Client: My site on FliS, the flagellar secretion chaperone from Aquificota, features a lysine flanked by acidic residues along a helix.

The target is: MTNPYSAYENNYTQIESKEDLLIKTYEEILSLLNIAKFALQENDIKTKAESITKITDAILVLKASLDKESGREIAENLDKLYDFCIEELLKANTLNKEEHIQNVIEVLTPIYEGFKEARKNLNENR

My starting antibody Fv is: VH: QVQLVQSGAEVKKPGASVKVSCKGSGYTFEDVNIHWVRQAPGQRLEWIGEIEPDDGYTRYNQKFKGRVTLTVDISASTAYMELSSLRSEDTAVYYCARSLPGLRGIDIWGQGTLVTVSS VL: DVVMTQSPLSLPVTPGEPASISCRSSQSLKYYFFPDYLNWYLQKPGQSPQLLIYGGSNRASGVPDRFSGSGSGTDFTLKISRVEAEDVGVYYCMQDMLIPFTFGQGTKVEIK

Computed backbone of the complex, before any changes:
Amino acid sequence: MTNPYSAYENNYTQIESKEDLLIKTYEEILSLLNIAKFALQENDIKTKAESITKITDAILVLKASLDKESGREIAENLDKLYDFCIEELLKANTLNKEEHIQNVIEVLTPIYEGFKEARKNLNENR
Amino acid sequence: QVQLVQSGAEVKKPGASVKVSCKGSGYTFEDVNIHWVRQAPGQRLEWIGEIEPDDGYTRYNQKFKGRVTLTVDISASTAYMELSSLRSEDTAVYYCARSLPGLRGIDIWGQGTLVTVSS
Amino acid sequence: DVVMTQSPLSLPVTPGEPASISCRSSQSLKYYFFPDYLNWYLQKPGQSPQLLIYGGSNRASGVPDRFSGSGSGTDFTLKISRVEAEDVGVYYCMQDMLIPFTFGQGTKVEIK
């Protein structure tokens, strides 16, 4: 099985594994995406903008942390998907349309589930 | 209303095992993680471990490695903590508590279960 | 393990007066641009802990605005702008960055 975590650099300074850290990062992003979506539904532009800024910053860190040498095709694909998400977040923020937030959720959710499954498989083989 | 309800107090002898249950209600059980924390008399709170109900992934405080097992029964909306090879030092109130996805802390705690280990 | 050190350990207060509790971690709880991994709890007499502050400074749902958290990295403060009788109990800081997650010793706040 291809290890999708090879797409990310090994620059941890903590006891927690790279896998747990990445999962927590995705969970925060998805939580903020839902906050931004509900903020748009309630016409709370301040909360929406604050949330979108935090999400964009998190995705930029994920993008900058990619190791394209070790991760090869997986890292290249994630890079392109993160670019799409950043573009959609800009549209959500400027046009105030929740469909762009939903597009980011739909991209990131399967990736998150894939990382969770891979983490489980790695622990079973350890 | 969001609620975690734990099983009742236990009295055990050294060397025995205890299994504490934690039933959640008022939320979707598999969407949040369950933590276990204990507080011995006059001592600070001590984190035991965490379980993710959706995939069964567990993390443990190394202090309890080999003695603690965390499990869930999603259909019963119930988490379990089993602590084996009990010692008198394990006398404490044991709490279950939940954390939401993301960085939101541990927000809802059960009422606590007193486990007394005495010879 | 990350050691969490609270000060003071006992804090007698007069109702209506401010109170301040310090928490220091043995290593930084900062992770990139995210809020710091520092939480505050109140355990009232005979009760379970309840979350007051998460991420260093964010008030949990239903927590009165007289509670505020501040600080960054290794030094954190919980402030109560005007202590009320229902605020008595033991306050804990807690880090959730590195396993095992660890709590401070507690600060007992009581009416004098």

Consultant: That is Lys24. Target residues take no prefix, while H: and L: mark the antibody's heavy and light chains, each numbered sequentially. All structures and outcomes here are computed predictions, not measurements. Each mutant is compared with the template, the best design so far.

Client: H:Tyr57 hydrogen-bonds to Asp20 and Asn123 and lies against Arg119; L:Ile99 grazes Glu16. Does H:p.Tyr57Trp + L:p.Ile99Trp help or hurt?

Consultant: It is predicted to hurt badly, leaving no reliable pose. Extra bulk or the lost hydroxyl could be responsible.

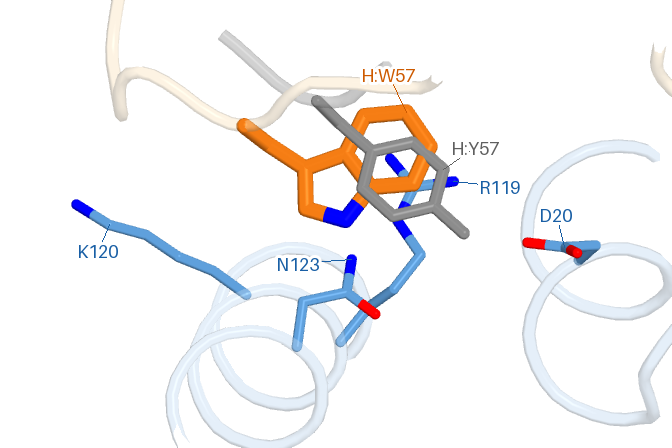
H:p.Tyr57Trp near Asp20, Arg119 and Asn123, with the old side chain gray, the new orange and target residues blue. Each close-up shows one of several predicted models, with close polar atoms joined by dashes; the text goes by what most predictions agree on, which may be fewer bonds.

Client: H:Leu100 has no steady contact, H:Leu103 touches Glu28, and L:Tyr31 touches Leu21. Say what H:p.Leu100Glu + H:p.Leu103Glu + L:p.Tyr31Phe does to the interaction.

Consultant: It loosens the modelled interaction, and placement becomes uncertain. The added carboxylates may be repelled by Glu27 and Glu28.

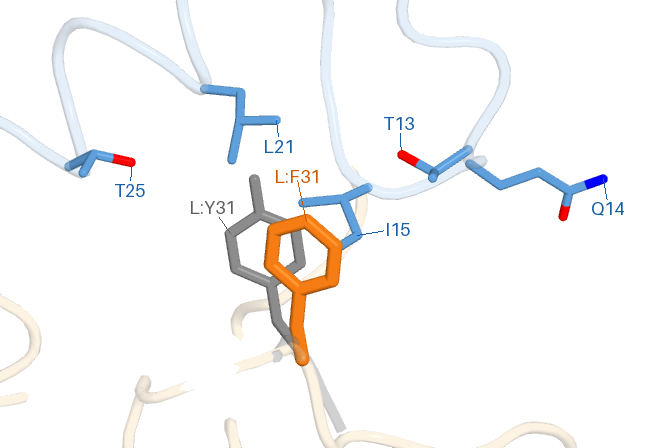
L:p.Tyr31Phe near Leu21 and Thr25.

Client: H:Arg59 sits near the similarly charged Lys24, and L:Leu98 rests on Ile15. Might H:p.Arg59Thr + L:p.Leu98Lys make a weaker binder?

Consultant: Yes, far weaker in the prediction. There is no dependable pose, and neither edit can be singled out.

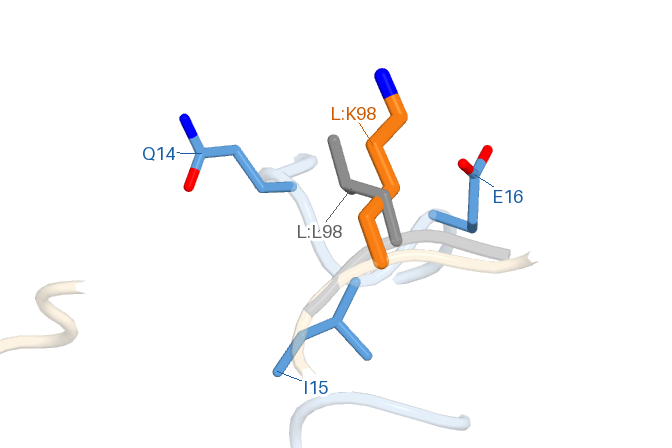
L:p.Leu98Lys near Gln14, Ile15 and Glu16.

Client: Does H:p.Arg59Tyr alone, removing that charge beside Lys24, help or hurt?

Consultant: It hurts predicted binding greatly, and no clear pose emerges. The arginine's contacts don't explain the loss.

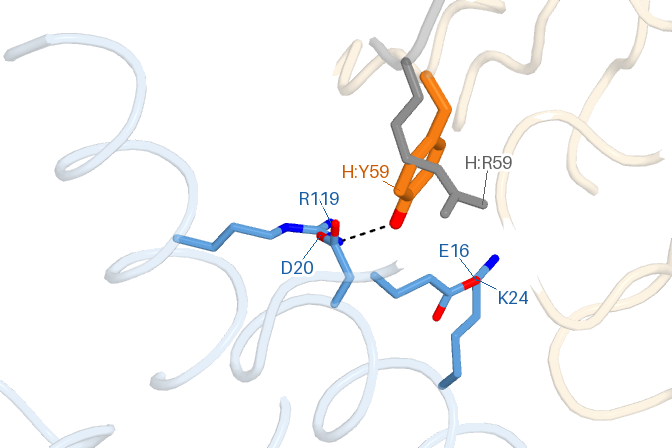
H:p.Arg59Tyr near Asp20, Lys24 and Arg119.

Client: Say what L:p.Leu98Arg does, replacing the leucine against Ile15.

Consultant: It loosens the predicted interaction and leaves the pose unsettled. A charged side chain probably substitutes poorly for that nonpolar contact, which would fit the lysine mutant too.

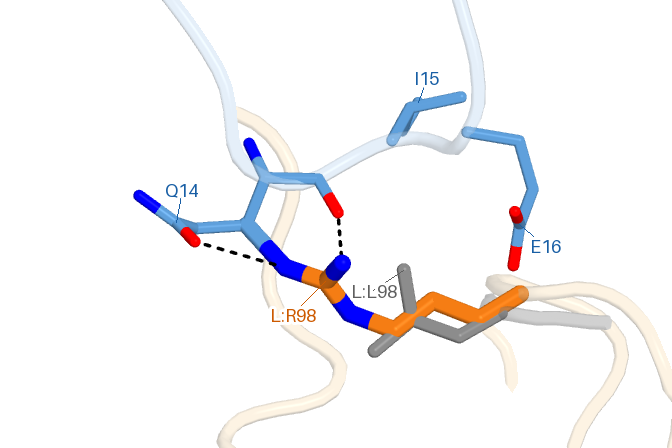
L:p.Leu98Arg near Gln14, Ile15 and Glu16.

Client: L:Tyr31, in CDR-L1, leans on Leu21. I wonder whether L:p.Tyr31Ala weakens binding.

Consultant: Not weaker; predicted to be far stronger, in fact, and this becomes the template. The pose shifts: L:Ala31 meets Tyr12, H:Leu103 reaches Lys24, and the H:Gly102 backbone bonds to Glu27, while H:Tyr57 loses its Asp20 bond. Trimming this aromatic-rich loop may let the antibody settle better.

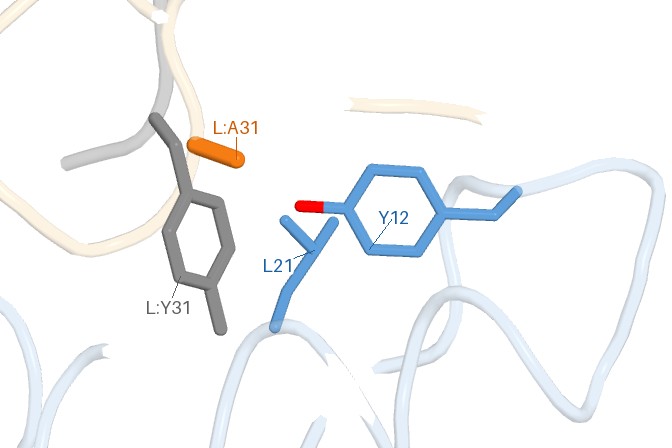
L:p.Tyr31Ala near Tyr12 and Leu21, with the old binder laid onto the new pose.

Client: L:Phe101, in CDR-L3, just brushes Lys24. Does L:p.Phe101Tyr help or hurt?

Consultant: Neither, by prediction, so the template stays. The hydroxyl bonds to Lys24, but H:Arg59 now approaches Arg119, and that repulsion may offset the gain.

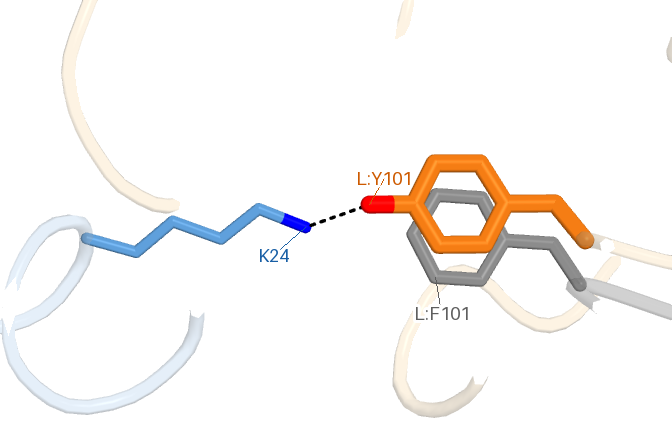
L:p.Phe101Tyr beside Lys24.

Client: In this template H:Arg59 forms a salt bridge with Asp20, still near Lys24. Say what H:p.Arg59Tyr does here.

Consultant: It sharply loosens the computed interaction, with no trustworthy pose. Tyrosine apparently cannot make up for the arginine in these surroundings.

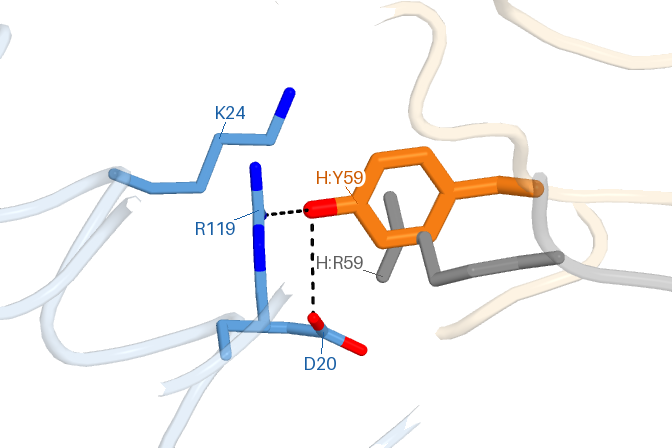
H:p.Arg59Tyr near Asp20, Lys24 and Arg119.

Client: H:Glu52 pairs with Lys116 and Arg119, the H:Asp55 backbone bonds to Lys120, and H:Leu103 contacts Lys24 and Glu28. Would H:p.Glu52Gln + H:p.Asp55Ser + H:p.Leu103Phe bind more weakly?

Consultant: Yes, much weaker binding is expected, and the pose is unresolved. Removing two acids facing a basic patch is a plausible cause, though the phenylalanine may contribute.

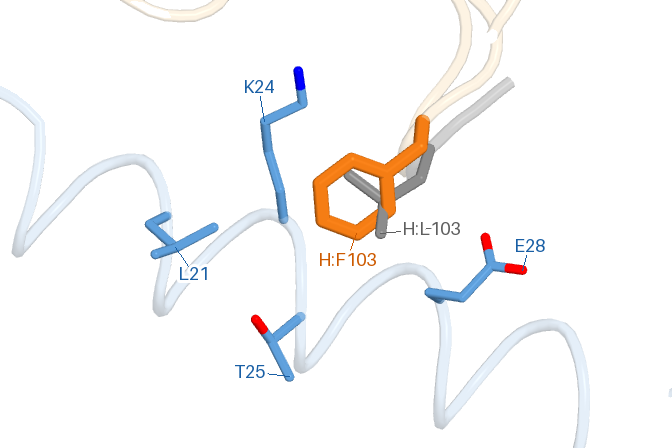
H:p.Leu103Phe near Lys24 and Glu28.

Client: The H:Gly102 backbone bonds to Glu27. L:Tyr32 bonds to the Glu9 backbone and touches Tyr12, Leu22, Val61 and Ser65. Does H:p.Gly102Asp + L:p.Tyr32Phe help or hurt?

Consultant: It hurts severely in the model, which finds no convincing placement. I suspect the new acid beside Glu27, but the edits aren't separated.

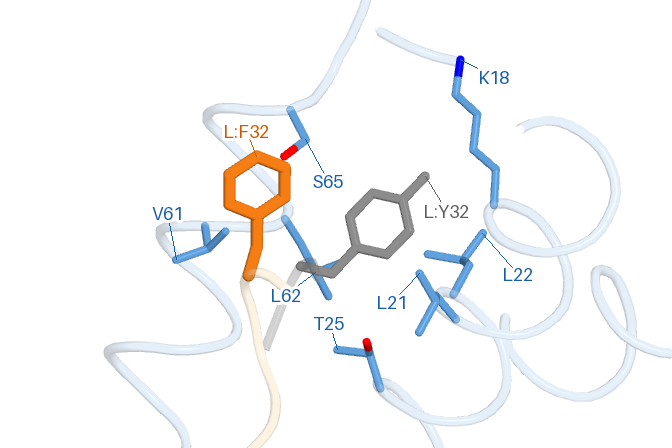
L:p.Tyr32Phe near Leu22, Val61 and Ser65.

Client: H:Pro53 has no steady contact, while L:Tyr32 has all those just described. Say what H:p.Pro53Ala + L:p.Tyr32Gly does.

Consultant: It tightens the predicted interaction, and both edits enter the template. Neither new residue holds onto the target. H:Tyr57 gains contact with Lys120 and H:Arg104 with Glu28, while CDR-H3 loses backbone bonds to Glu27 and Glu28. These contacts don't readily explain the gain; a less crowded CDR-L1 is one possibility.

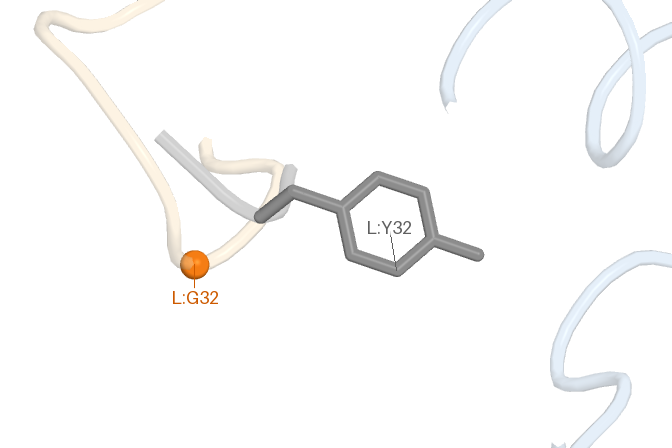
L:p.Tyr32Gly, with the old binder laid onto the new pose and no target residue close enough to draw.

Client: Now H:Arg59 pairs with Asp20 near Arg119, L:Ala31 has no lasting contact, and L:Phe101 grazes Lys24. Might H:p.Arg59Tyr + L:p.Ala31Tyr + L:p.Phe101Tyr weaken binding?

Consultant: No, it is predicted to strengthen it, and all three carry forward. H:Tyr59 lies against Glu16 and Asp20, bonding to the Asp20 backbone and to Arg119. L:Tyr31 covers Leu21, Thr25 and Val61, and L:Tyr101 bonds to Asp20 and Lys24. H:Asp55 also regains a salt bridge with Arg119.

Each tyrosine is neutral or unfavorable in an earlier setting, so context seems decisive. Perhaps L:Gly32 leaves room for L:Tyr31, while the other two cooperate around Asp20.

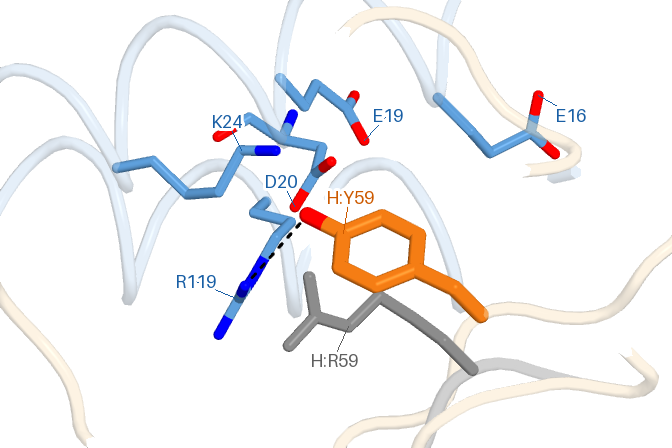
H:p.Arg59Tyr near Glu16, Asp20 and Arg119.

Client: With H:Tyr59 so placed and L:Met97 against Leu21, does H:p.Tyr59Arg + L:p.Met97Leu help or hurt?

Consultant: It hurts predicted binding. The leucine keeps the Leu21 contact. The arginine pairs with Asp20 but sits near Arg119, which loses its bridge to H:Asp55. That trade may be costly here, though it isn't isolated.

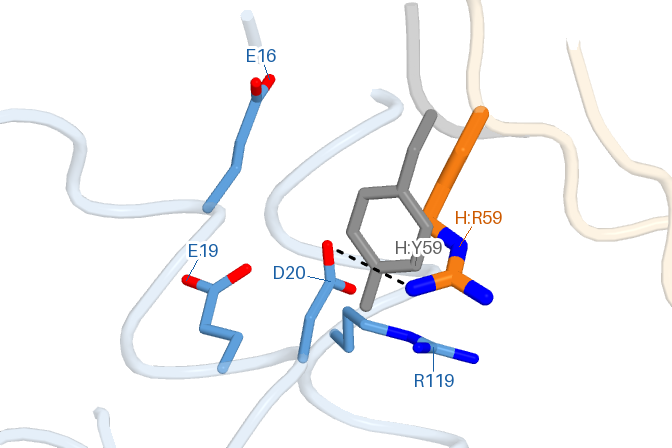
H:p.Tyr59Arg near Glu16, Asp20 and Arg119.

Client: H:Glu52 bridges Lys116 and Arg119. L:Ile99, like H:Tyr59, touches Glu16 and Asp20, and its backbone bonds to Ser17. Say what H:p.Glu52Asp + H:p.Tyr59Arg + L:p.Ile99Ala does.

Consultant: Nothing notable; the modelled interaction holds and the template stays. H:Asp52 keeps only Lys116, L:Ala99 skims Gln14, and H:Arg59 pairs with Asp20. This time the arginine avoids Arg119, which may be why it is tolerated.

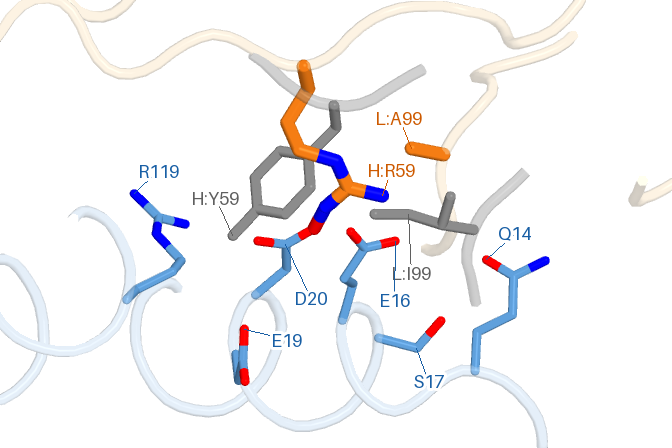
H:p.Tyr59Arg + L:p.Ile99Ala near Gln14, Glu16, Asp20 and Arg119.

Client: H:Tyr59 engages Glu16, Asp20 and Arg119; H:Gly102 brushes Glu27, Glu28 and Ser31; L:Leu98 rests on Tyr12. Is H:p.Tyr59Arg + H:p.Gly102His + L:p.Leu98Tyr a weaker binder?

Consultant: Yes, far weaker as computed. The H:His102 backbone bonds to Ser31 and L:Tyr98 meets Ile15, but H:Arg59 hardly reaches Asp20, and L:Tyr37 leaves Leu21. The two enlarged side chains may disturb the fit.

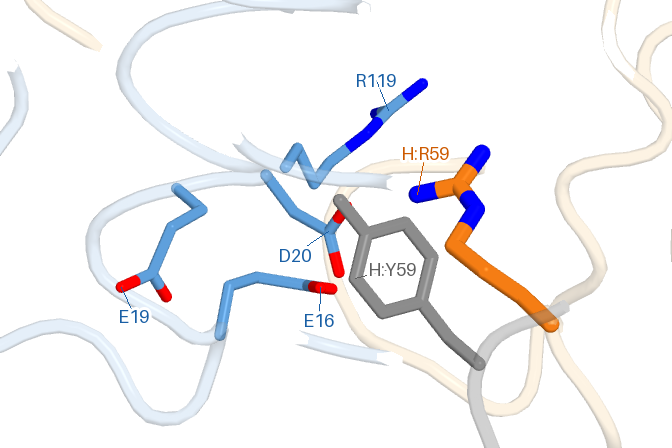
H:p.Tyr59Arg near Glu16, Glu19, Asp20 and Arg119.

Client: L:Tyr37 touches Leu21, and L:Tyr101 bonds to Asp20 and Lys24. Does L:p.Tyr37Phe + L:p.Tyr101Phe help or hurt?

Consultant: It is predicted to hurt greatly. The pose shifts, and neither phenylalanine keeps a steady contact. Only two hydroxyls are removed, so one or both probably anchor this arrangement.

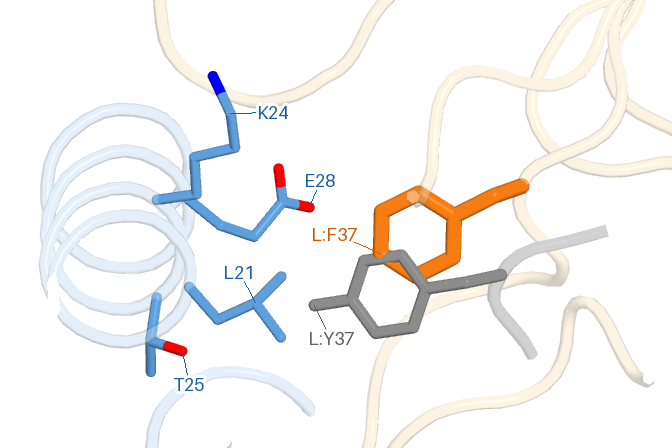
L:p.Tyr37Phe near Leu21, Lys24 and Thr25.

Client: L:Tyr31 covers Leu21, Thr25 and Val61, and L:Tyr101 holds Asp20 and Lys24. Say what L:p.Tyr31Trp + L:p.Tyr101Trp does.

Consultant: It loosens the predicted interaction drastically, leaving no credible pose. The larger rings may not fit, and they lack tyrosine's hydroxyl.

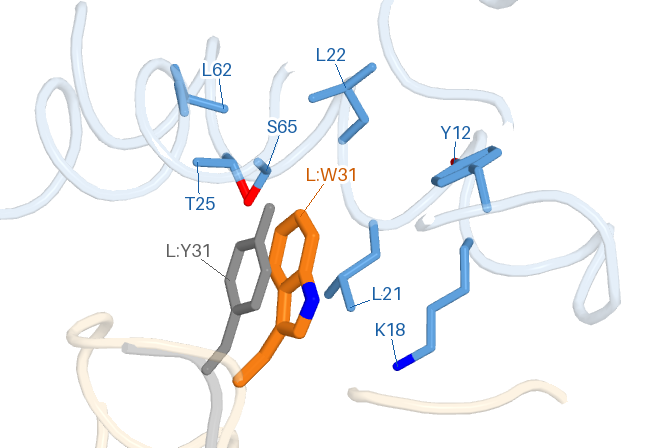
L:p.Tyr31Trp near Tyr12, Leu21 and Thr25.

Client: Which design ranks highest, and what does this target want?

Consultant: The current template, predicted to bind far better than the start, with a confidently modelled interface. Its net edits are H:p.Pro53Ala + H:p.Arg59Tyr + L:p.Tyr32Gly + L:p.Phe101Tyr.

Its sequence is: VH: QVQLVQSGAEVKKPGASVKVSCKGSGYTFEDVNIHWVRQAPGQRLEWIGEIEADDGYTYYNQKFKGRVTLTVDISASTAYMELSSLRSEDTAVYYCARSLPGLRGIDIWGQGTLVTVSS VL: DVVMTQSPLSLPVTPGEPASISCRSSQSLKYGFFPDYLNWYLQKPGQSPQLLIYGGSNRASGVPDRFSGSGSGTDFTLKISRVEAEDVGVYYCMQDMLIPYTFGQGTKVEIK

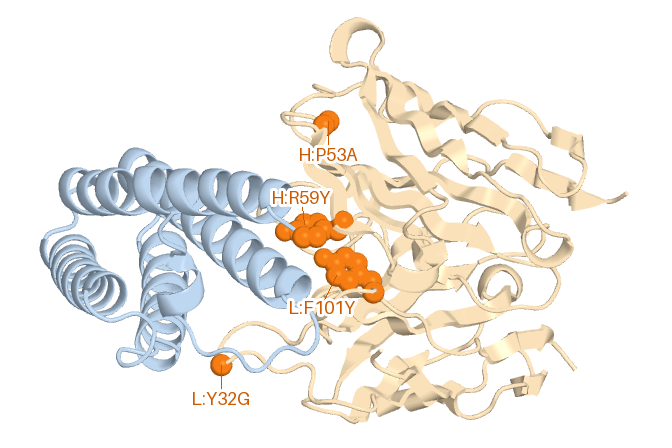
The whole final complex, with the target pale blue, the binder pale orange and side chains that differ from the start as orange spheres.

The predictions favor acids at H:52, H:54 and H:55 facing Lys116 and Arg119, with H:Tyr57 alongside and H:Arg104 paired with Glu28. Around Asp20 and Lys24 they favor tyrosines at H:59 and L:101 together, although arginine at H:59 can match that in another combination. Leu21 takes a cover of L:Tyr31, L:Tyr37 and L:Met97, with a nonpolar L:Leu98 nearby. A small residue at either L:31 or L:32 appears preferable to tyrosines at both.

They disfavor positive charge at L:98 and tyrosine introduced alone at H:59. Judging only from combined edits, they also disfavor new acids in CDR-H3, neutralizing the CDR-H2 acids, tryptophans at the positions tried, and stripping the hydroxyls from both L:Tyr37 and L:Tyr101.